# Reading a minibinder interface, one mutation at a time

The starting design is a 92-residue helical minibinder set against the UPF0178 protein Gferi_02195, from Clostridiaceae. All structures here, and every shift in binding, are computed predictions that no measurement has confirmed.

Target sequence: MIIYVDGDACPVKGEIVEVSKKYDLQVIMVLSICHLTKSDGFSEYVVVDHRDQSVDMEIINRVKKGDVVITDDYGLASIVLMKEALCMSSRGMQYTAENIDLLLYKRHMNQKIMRAGGKVKGPAKRSNSEDRQFLINYEKMLKQSLYNSLL

Starting design: SAAETVRAGKRHIKELKKLLKQLKKGEVGKNDVMAEIIKAGKELRSSKELMVVLQAFMREMNAAETKAEMVAVLEKNIPELEAALEQVGLNN

Co-folded model of the target and the binder:
């Protein structure tokens, strides 16, 4: 199990490293050269050039069945799930084929409501409680997957 | 090798004994114990004897709901893991 991070705008890098160290899991931070940051001393950093590669394509080319991807991109998440890898948002929501369909439907319906002049409840502001929620949900997902692989 | 397996098993047992003390003090939780059992399972998976013990240990710890239950699972399974590790050392 390898953990791939869409690293350009990930707000939970610290939480990913904390939990992944606990389970002795390899973390690969994939980012564009313009978002290059100081190493955390644990993760491997893969820097994508801007020729024909994007962060998404680098992750897609590397990810295998049973790996994990952290991203807020529905397009990437959809492809990751088709490869039978696990995928989670930076808010701690695990992507599933069922979730993605529901999220796309809800986004479509919200666009219709707003075009008709209606009001739609927006997402809550990101807070420290969301970082904790990510950490809890990330560990739960990893633990369950690793536990099942050993039975 | 068997020597590597015994060395790794002793390291995991030492950490589990440390976690038992910390758990009694309320310094660690179920996930901290589960993480160590899972790491042991990953490292020792080539040994059928050790995996039988570790799989039971994982199931019992996963089912534990209270601190007292988690302590009891550790106190039962650590000696069983030690005994299985000793058998691995004697058979090689």
């Amino acid at each position: 199990m390898i953990i791939y991070v869409d690293g350009d705008a990930c707000p939970v890098k610290g939480e990913i490293v904390e939990v992944s160290k606990k389970y002795d899991l390899q973390v690969i931070m994939v980012l564009s050269i313009c978002h290059l940051t100081k190493s955390d001393g644990f993760s491997e950093y893969v820097v994508v050039d801007h020729r024909d590669q994007s962060v998404d394509m680098e992750i897609i080319n590397r990810v295998k069945k049973g790996d994990v991807v952290i991203t807020d991109d529905y397009g990437l998440a959809s492809i990751v799930l088709m490869k039978e890898a696990l995928c989670m948002s930076s808010r701690g929501m695990q992507y599933t084929a069922e979730n993605i369909d529901l999220l796309l439907y809800k986004r479509h319906m919200n666009q219709k409501i707003m075009r008709a002049g209606g009001k739609v409840k927006g997402p809550a502001k990101r807070s420290n409680s969301e970082d904790r929620q990510f950490l809890i949900n990330y560990e739960k997902m990893l633990k369950q997957s690793l536990y099942n692989s050993l039975l | 090798s068997a020597a590597e397996t015994v060395r790794a098993g002793k390291r995991h047992i030492k950490e589990l004994k440390k976690l038992l003390k910390q758990l009694k003090k309320g310094e660690v939780g179920k996930n901290d114990v589960m993480a160590e059992i899972i790491k042991a399972g990953k490292e020792l998976r080539s040994s059928k004897e050790l995996m039988v013990v570790l799989q039971a240990f994982m199931r019992e710890m996963n089912a534990a709901e209270t601190k007292a239950e988690m302590v009891a699972v550790l106190e039962k399974n650590i000696p069983e893991l030690e005994a299985a590790l000793e058998q691995v050392g004697l058979n090689n």

The binder meets the target mainly through its second and third helices. They cover a site formed by two stretches of the target, one around Lys22, Tyr23 and Asp24, and another running along a helix from Glu139 to Leu150, with Leu151 just beyond. Helix 2 of the binder spans both stretches, while helix 3 lies against target Tyr147, Leu150 and Leu151. Each step makes a mutation in the best design so far and is compared with that design.

## Step 1: M58R

Binder Met58, on helix 3, rests against target Tyr147 and Leu150. With arginine in its place, the modelled interaction gets much weaker, and the binder can no longer be placed reliably. The likely problem is a charged group pushed between an aromatic ring and a leucine, where it would give up water with little compensation. Met58 stays.

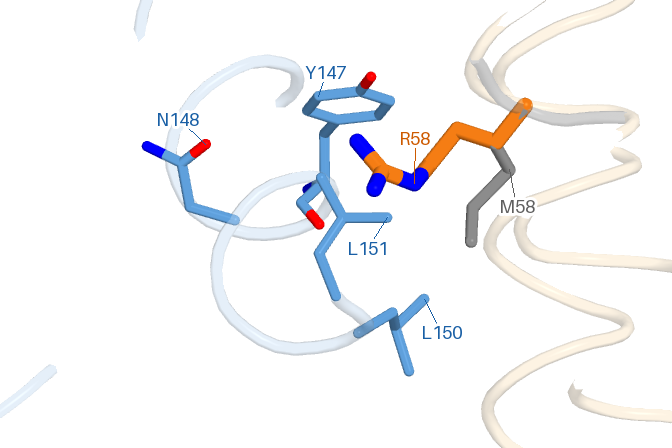
M58R laid onto the earlier design's pose, with the old side chain in gray, the new one in orange, and target Tyr147, Asn148, Leu150 and Leu151 in blue. Here and below, any dashes link polar atoms that lie close in one sampled model; only those that persist from model to model count as bonds in the text.

## Step 2: N31Q

On helix 2, binder Asn31 touches target Glu139 and forms a hydrogen bond with target Lys143. Glutamine carries the same amide on a side chain one carbon longer. The modelled interaction becomes far weaker, with no dependable bound structure, and the mutation is dropped. Hydrogen bonds are sensitive to distance and angle, so the extra length may put the amide out of position.

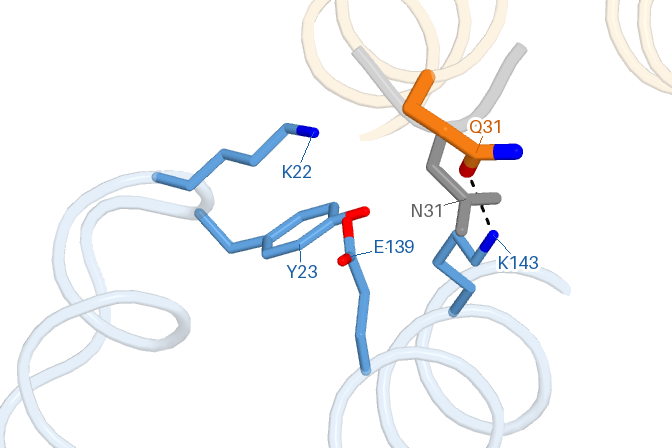
N31Q with target Lys22, Tyr23, Glu139 and Lys143.

## Step 3: R45I

Binder Arg45 reaches from the loop after helix 2 to hydrogen-bond with the backbone of target Ser149. Changing it to isoleucine greatly weakens the modelled interaction and leaves the binder's position uncertain. An isoleucine side chain cannot make that bond, which may matter in the starting design, and its branched shape may also suit the loop poorly.

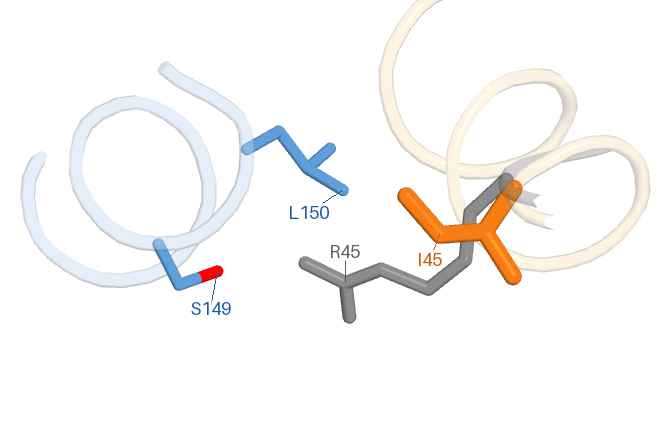
R45I laid onto the earlier design's pose, beside target Ser149 and Leu150.

## Step 4: N62F

Binder Asn62, on helix 3, lies against target Tyr147. Phenylalanine replaces its small amide with an aromatic ring, and the modelled interaction gets weaker. The new ring only grazes target Lys143 and Gln144, and the packing with Tyr147 is gone. It seems that this rigid side chain cannot settle against the tyrosine from here, so Asn62 remains.

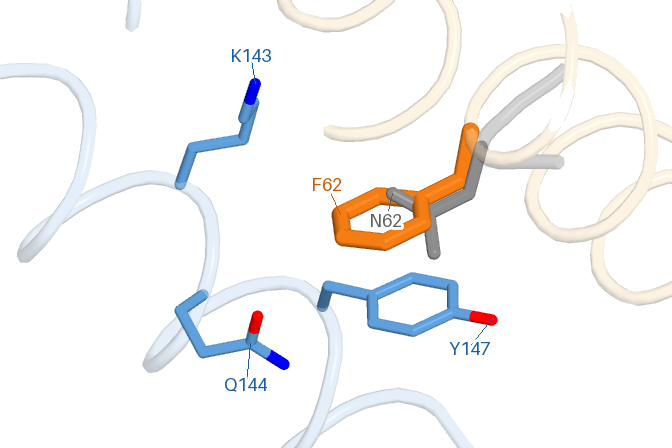
N62F with target Lys143, Gln144 and Tyr147.

## Step 5: A35L

Binder Ala35 tucks its methyl group from helix 2 against target Lys22 and Tyr23. Leucine offers a larger hydrophobic surface at the same spot. The result is a much weaker modelled interaction and no clear docking arrangement. Alanine often marks a place where helices approach closely, and leucine probably needs more room than this one provides.

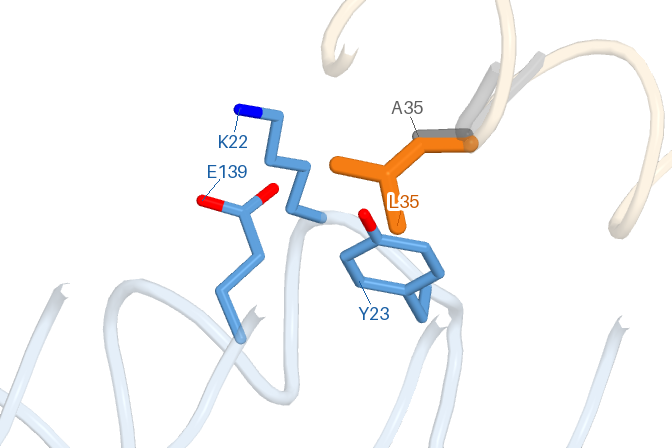
A35L laid onto the earlier design's pose, with target Lys22, Tyr23 and Glu139.

## Step 6: Q55G

From helix 3, binder Gln55 hydrogen-bonds to the backbone of target Leu150 and leans on target Leu151. When it becomes glycine, the modelled interaction weakens sharply, and no trustworthy complex emerges. Glycine has no side chain to make those contacts, and its flexibility tends to destabilize helices. Either effect could be responsible.

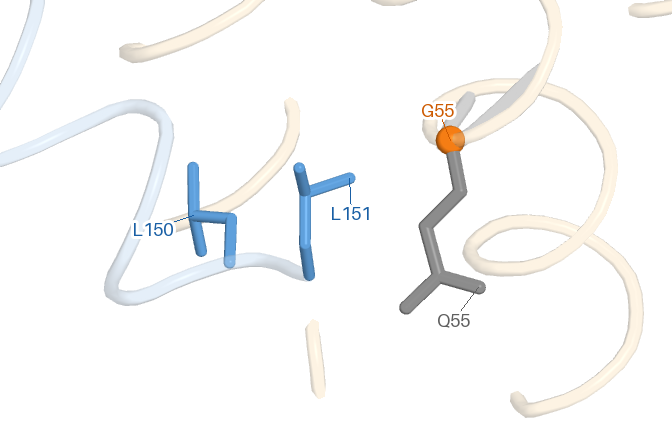
Q55G laid onto the earlier design's pose, next to target Leu150 and Leu151.

## Step 7: R45E

Binder Arg45, the loop residue bonded to the backbone of target Ser149, now becomes glutamate. This makes the modelled interaction far weaker, with the binding position unresolved. Glutamate reverses the charge and, like isoleucine, cannot donate a side-chain hydrogen bond to a backbone carbonyl. That shared limitation is a plausible reason for both results. The starting design is still the best design so far.

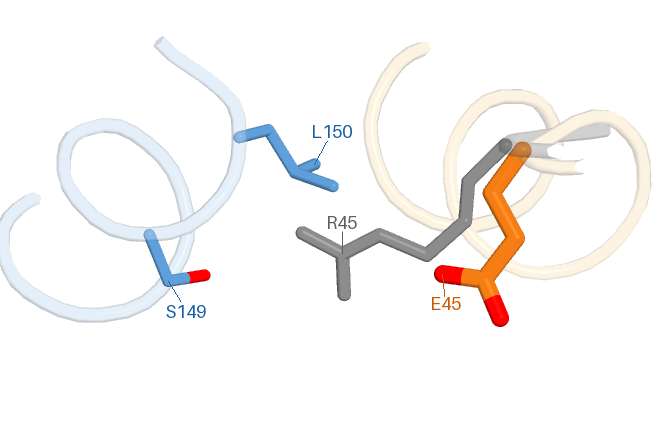
R45E laid onto the earlier design's pose, with target Ser149 and Leu150.

## Step 8: I38F

Binder Ile38, on helix 2, nestles against target Leu146 and Leu150. Phenylalanine keeps the position hydrophobic but makes it larger and flatter. The modelled interaction gets much weaker, so Ile38 stays.

The ring touches target Tyr23, Lys143, Leu146 and Tyr147, but leaves Leu150. Elsewhere, binder Met51 picks up target Leu150, binder Lys42 loses it, and binder Arg45 loses its bond to target Ser149. These changes suggest that the ring shifts how the binder sits. A side chain can reach more neighbors while the interface as a whole fits less well.

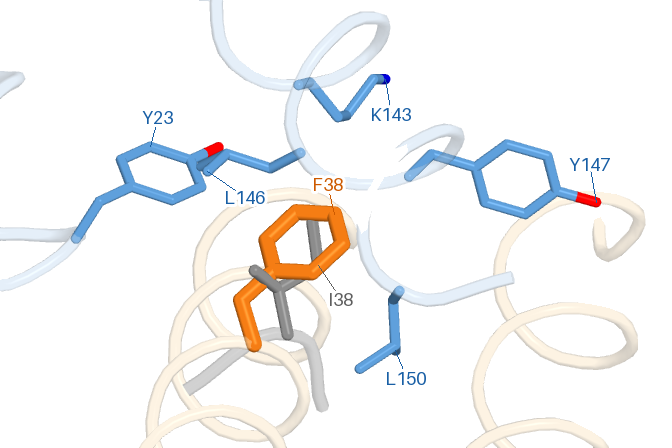
I38F among target Tyr23, Lys143, Leu146, Tyr147 and Leu150.

## Step 9: M58L

Binder Met58, in contact with target Tyr147 and Leu150, changes to the shorter, branched leucine. The modelled interaction gets stronger, and this becomes the best design so far.

Leu58 keeps the same partners, while binder Lys42 stops packing against target Leu150. The contacts alone do not explain the gain. Leucine may fill the space with less flexibility to lose than methionine, and unlike arginine it keeps the patch nonpolar.

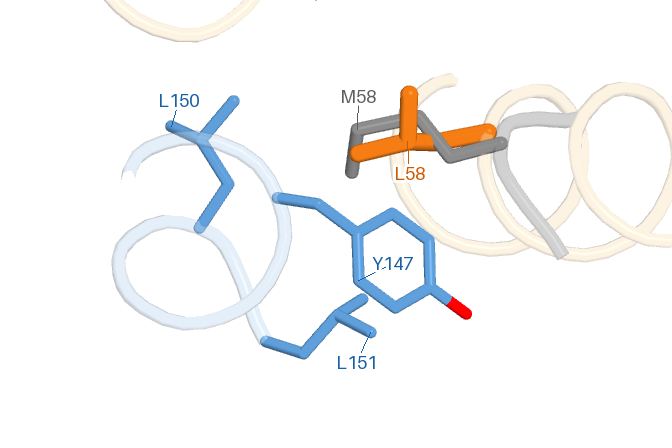
M58L with target Tyr147, Leu150 and Leu151.

## Step 10: E86K

Binder Glu86 sits on helix 4 and has no persistent contact with the target. Reversing its charge with lysine leaves the modelled interaction about the same. Lys86 finds no lasting partner either, which is probably why the swap matters so little. It is not carried forward.

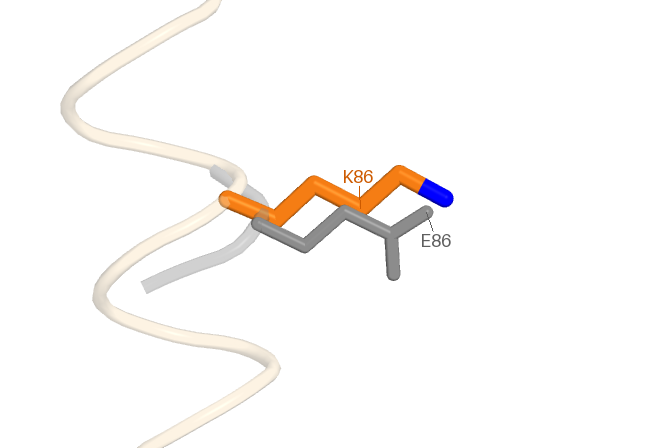
E86K, with no target residue close enough to be drawn.

## Step 11: K39E

On helix 2, binder Lys39 hydrogen-bonds to the backbone of target Lys22 and lies along target Tyr23 and Asp24. With glutamate here, the modelled interaction is far weaker and the binder has no well-defined placement. Glutamate would probably lose the backbone bond and bring a negative charge close to the acidic Asp24. Lys39 is retained.

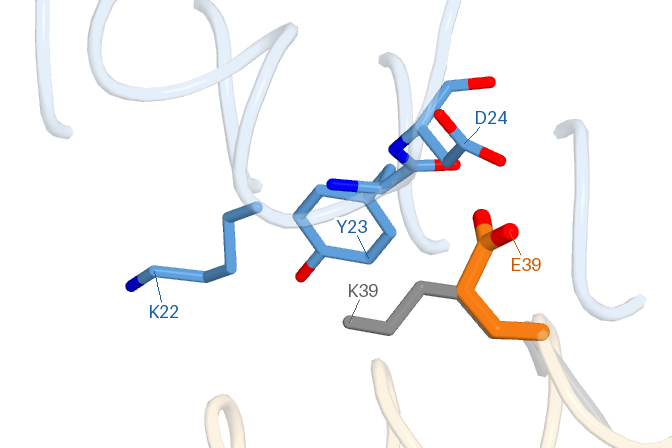
K39E laid onto the earlier design's pose, beside target Lys22, Tyr23 and Asp24.

## Step 12: R59K

In the best design so far, binder Arg59 on helix 3 rests against target Leu151. Substituting lysine produces essentially no change in the modelled interaction. Lys59 touches the same leucine, suggesting that the hydrocarbon stem of either long, positive side chain can serve. The design keeps Arg59.

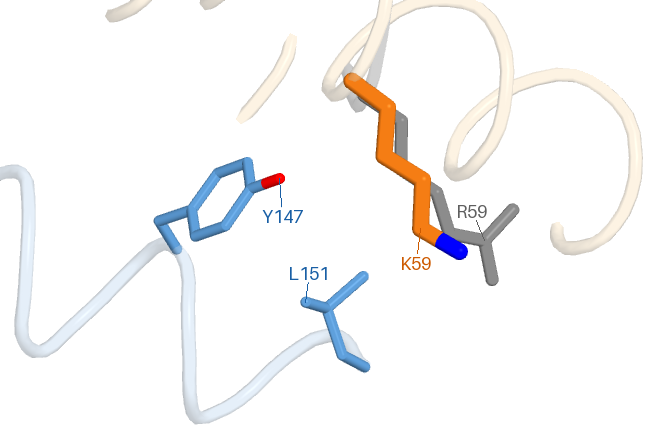
R59K with target Tyr147 and Leu151.

## Step 13: G41L

Binder Gly41, on helix 2, makes only glancing contact with target Leu150. Leucine adds a hydrophobic side chain where there was none. The modelled interaction weakens greatly, and the bound arrangement becomes uncertain. A light contact need not mean there is a cavity to fill: glycine may be what leaves room for Leu150. The mutation is set aside.

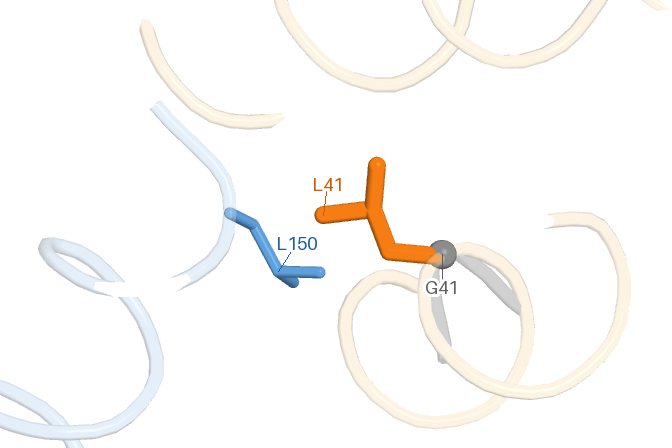
G41L laid onto the earlier design's pose, next to target Leu150.

## Step 14: K42R

At this stage, binder Lys42 on helix 2 hydrogen-bonds to the backbone of target Tyr23. Arginine keeps the positive charge but spreads it over a broad, flat tip. The modelled interaction gets stronger, and K42R joins M58L in the best design so far.

Arg42 trades the backbone bond for packing against target Leu146, and binder Lys39 gains packing against target Lys22. Arginine's longer reach may help helix 2 settle across both stretches of the site. Since the charge is unchanged, shape is the likelier explanation.

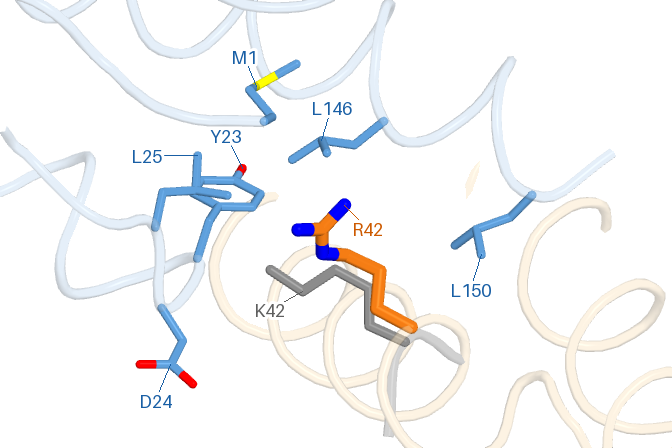
K42R with target Met1, Tyr23, Asp24, Leu25, Leu146 and Leu150.

## Step 15: I38P

Binder Ile38 now touches target Tyr23 as well as Leu146 and Leu150. Replacing it with proline makes the modelled interaction much weaker, with no reliable structure for the complex. Proline lacks the backbone NH that a helix needs for its hydrogen bonding, so it probably distorts helix 2 while also removing much of isoleucine's hydrophobic surface. Ile38 stays.

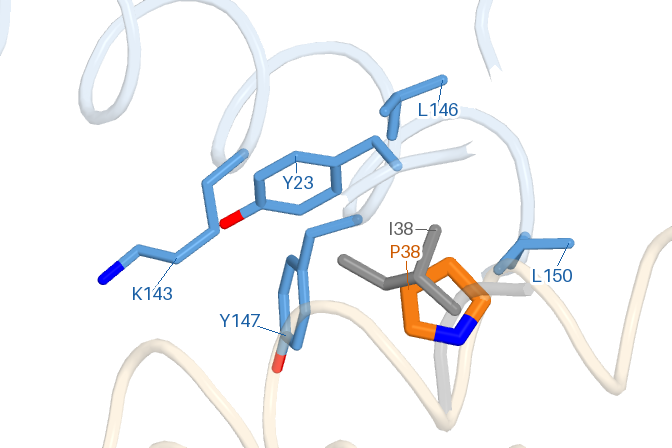
I38P laid onto the earlier design's pose, among target Tyr23, Lys143, Leu146, Tyr147 and Leu150.

## Step 16: R45Q

In the best design so far, the binder's loop residue Arg45 no longer holds a steady contact with the target. It changes to glutamine, and the modelled interaction stays about level. Gln45 makes no regular contact either, and is not adopted.

Isoleucine and glutamate were tried when Arg45 still bonded to target Ser149, so the position may have become less important since. Glutamine may also simply be a gentler replacement. Because both the residue and the surrounding design differ, these explanations cannot be separated.

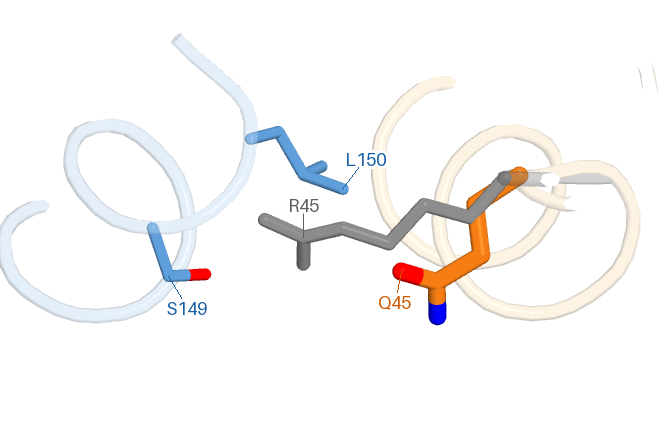
R45Q with target Ser149 and Leu150.

## Step 17: N62M

Binder Asn62, still against target Tyr147, becomes methionine. The modelled interaction is about as strong as before, and Asn62 is kept. Met62 holds on to Tyr147 and also reaches target Lys143, with no evident benefit. Set beside phenylalanine, which loses the tyrosine, this suggests that staying against Tyr147 matters more here than being polar or nonpolar.

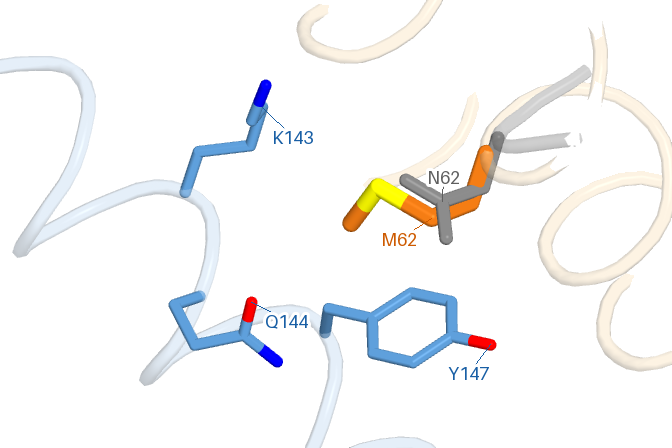
N62M with target Lys143, Gln144 and Tyr147.

## Step 18: G41W

Binder Gly41, which just brushes target Leu150, is exchanged for tryptophan. A far weaker modelled interaction follows, and the binder cannot be positioned with confidence. As with leucine, the likely cause is crowding where helix 2 passes the end of the target helix.

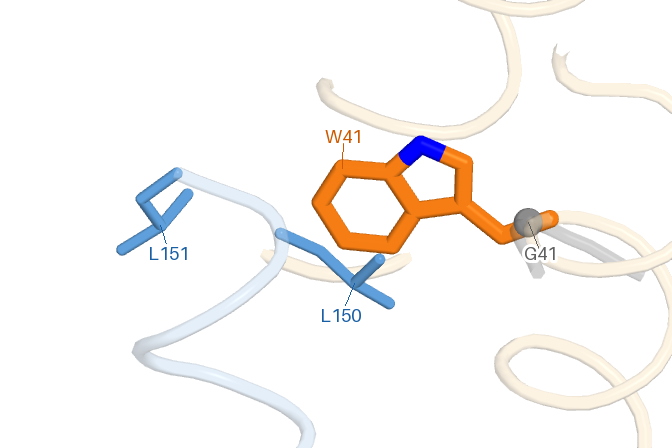
G41W with target Leu150 and Leu151.

## The final design

The best design overall carries M58L and K42R, and its modelled interaction is much stronger than that of the starting design. Its interface is predicted with confidence. Both mutations preserve the chemical character of the original residue while changing its shape.

Final design: SAAETVRAGKRHIKELKKLLKQLKKGEVGKNDVMAEIIKAGRELRSSKELMVVLQAFLREMNAAETKAEMVAVLEKNIPELEAALEQVGLNN

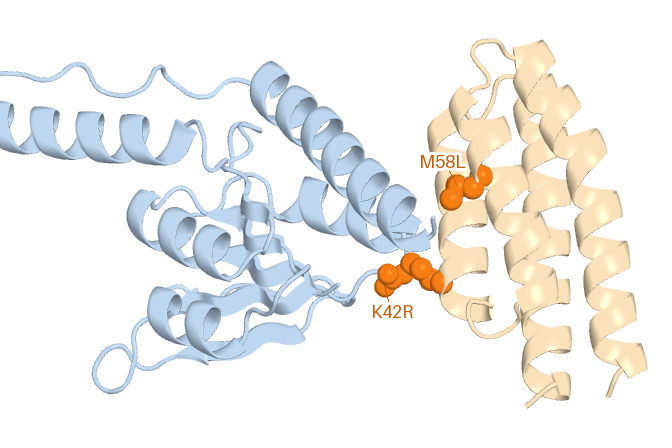
The whole final complex, with the target in pale blue, the binder in pale orange, and the side chains changed by M58L and K42R as orange spheres.

## What this target wants from a binder

The predictions favor a closely fitted hydrophobic center over target Tyr23, Leu146, Tyr147 and Leu150. Medium-sized, branched side chains do best among those tried, with isoleucine at binder position 38 and leucine at 58. Nearby, the models prefer very small residues, alanine at 35 and glycine at 41, probably because they let helix 2 lie close. At 42 they favor arginine, which reaches target Leu146.

Around that center, the predictions favor well-placed polar groups: binder Asn31 for target Lys143, binder Lys39 for the backbone of target Lys22, and binder Gln55 for the backbone of target Leu150. Binder Asp32 forms a salt bridge with target Lys22, and binder Met34 lies against target Lys143 and Tyr147, though neither is tested by mutation. There is some freedom at binder position 59, where arginine or lysine covers target Leu151, and at 62, where asparagine or methionine meets target Tyr147.

In the binder, the models argue against added bulk at 35 and 41, phenylalanine at 38 or 62, proline at 38, arginine at 58, glutamate at 39, a longer amide at 31 and glycine at 55. Loop position 45 calls for care, since isoleucine and glutamate are costly in the starting design while glutamine is tolerated later. On this surface, the predicted gains come from modestly reshaping side chains that already touch the target.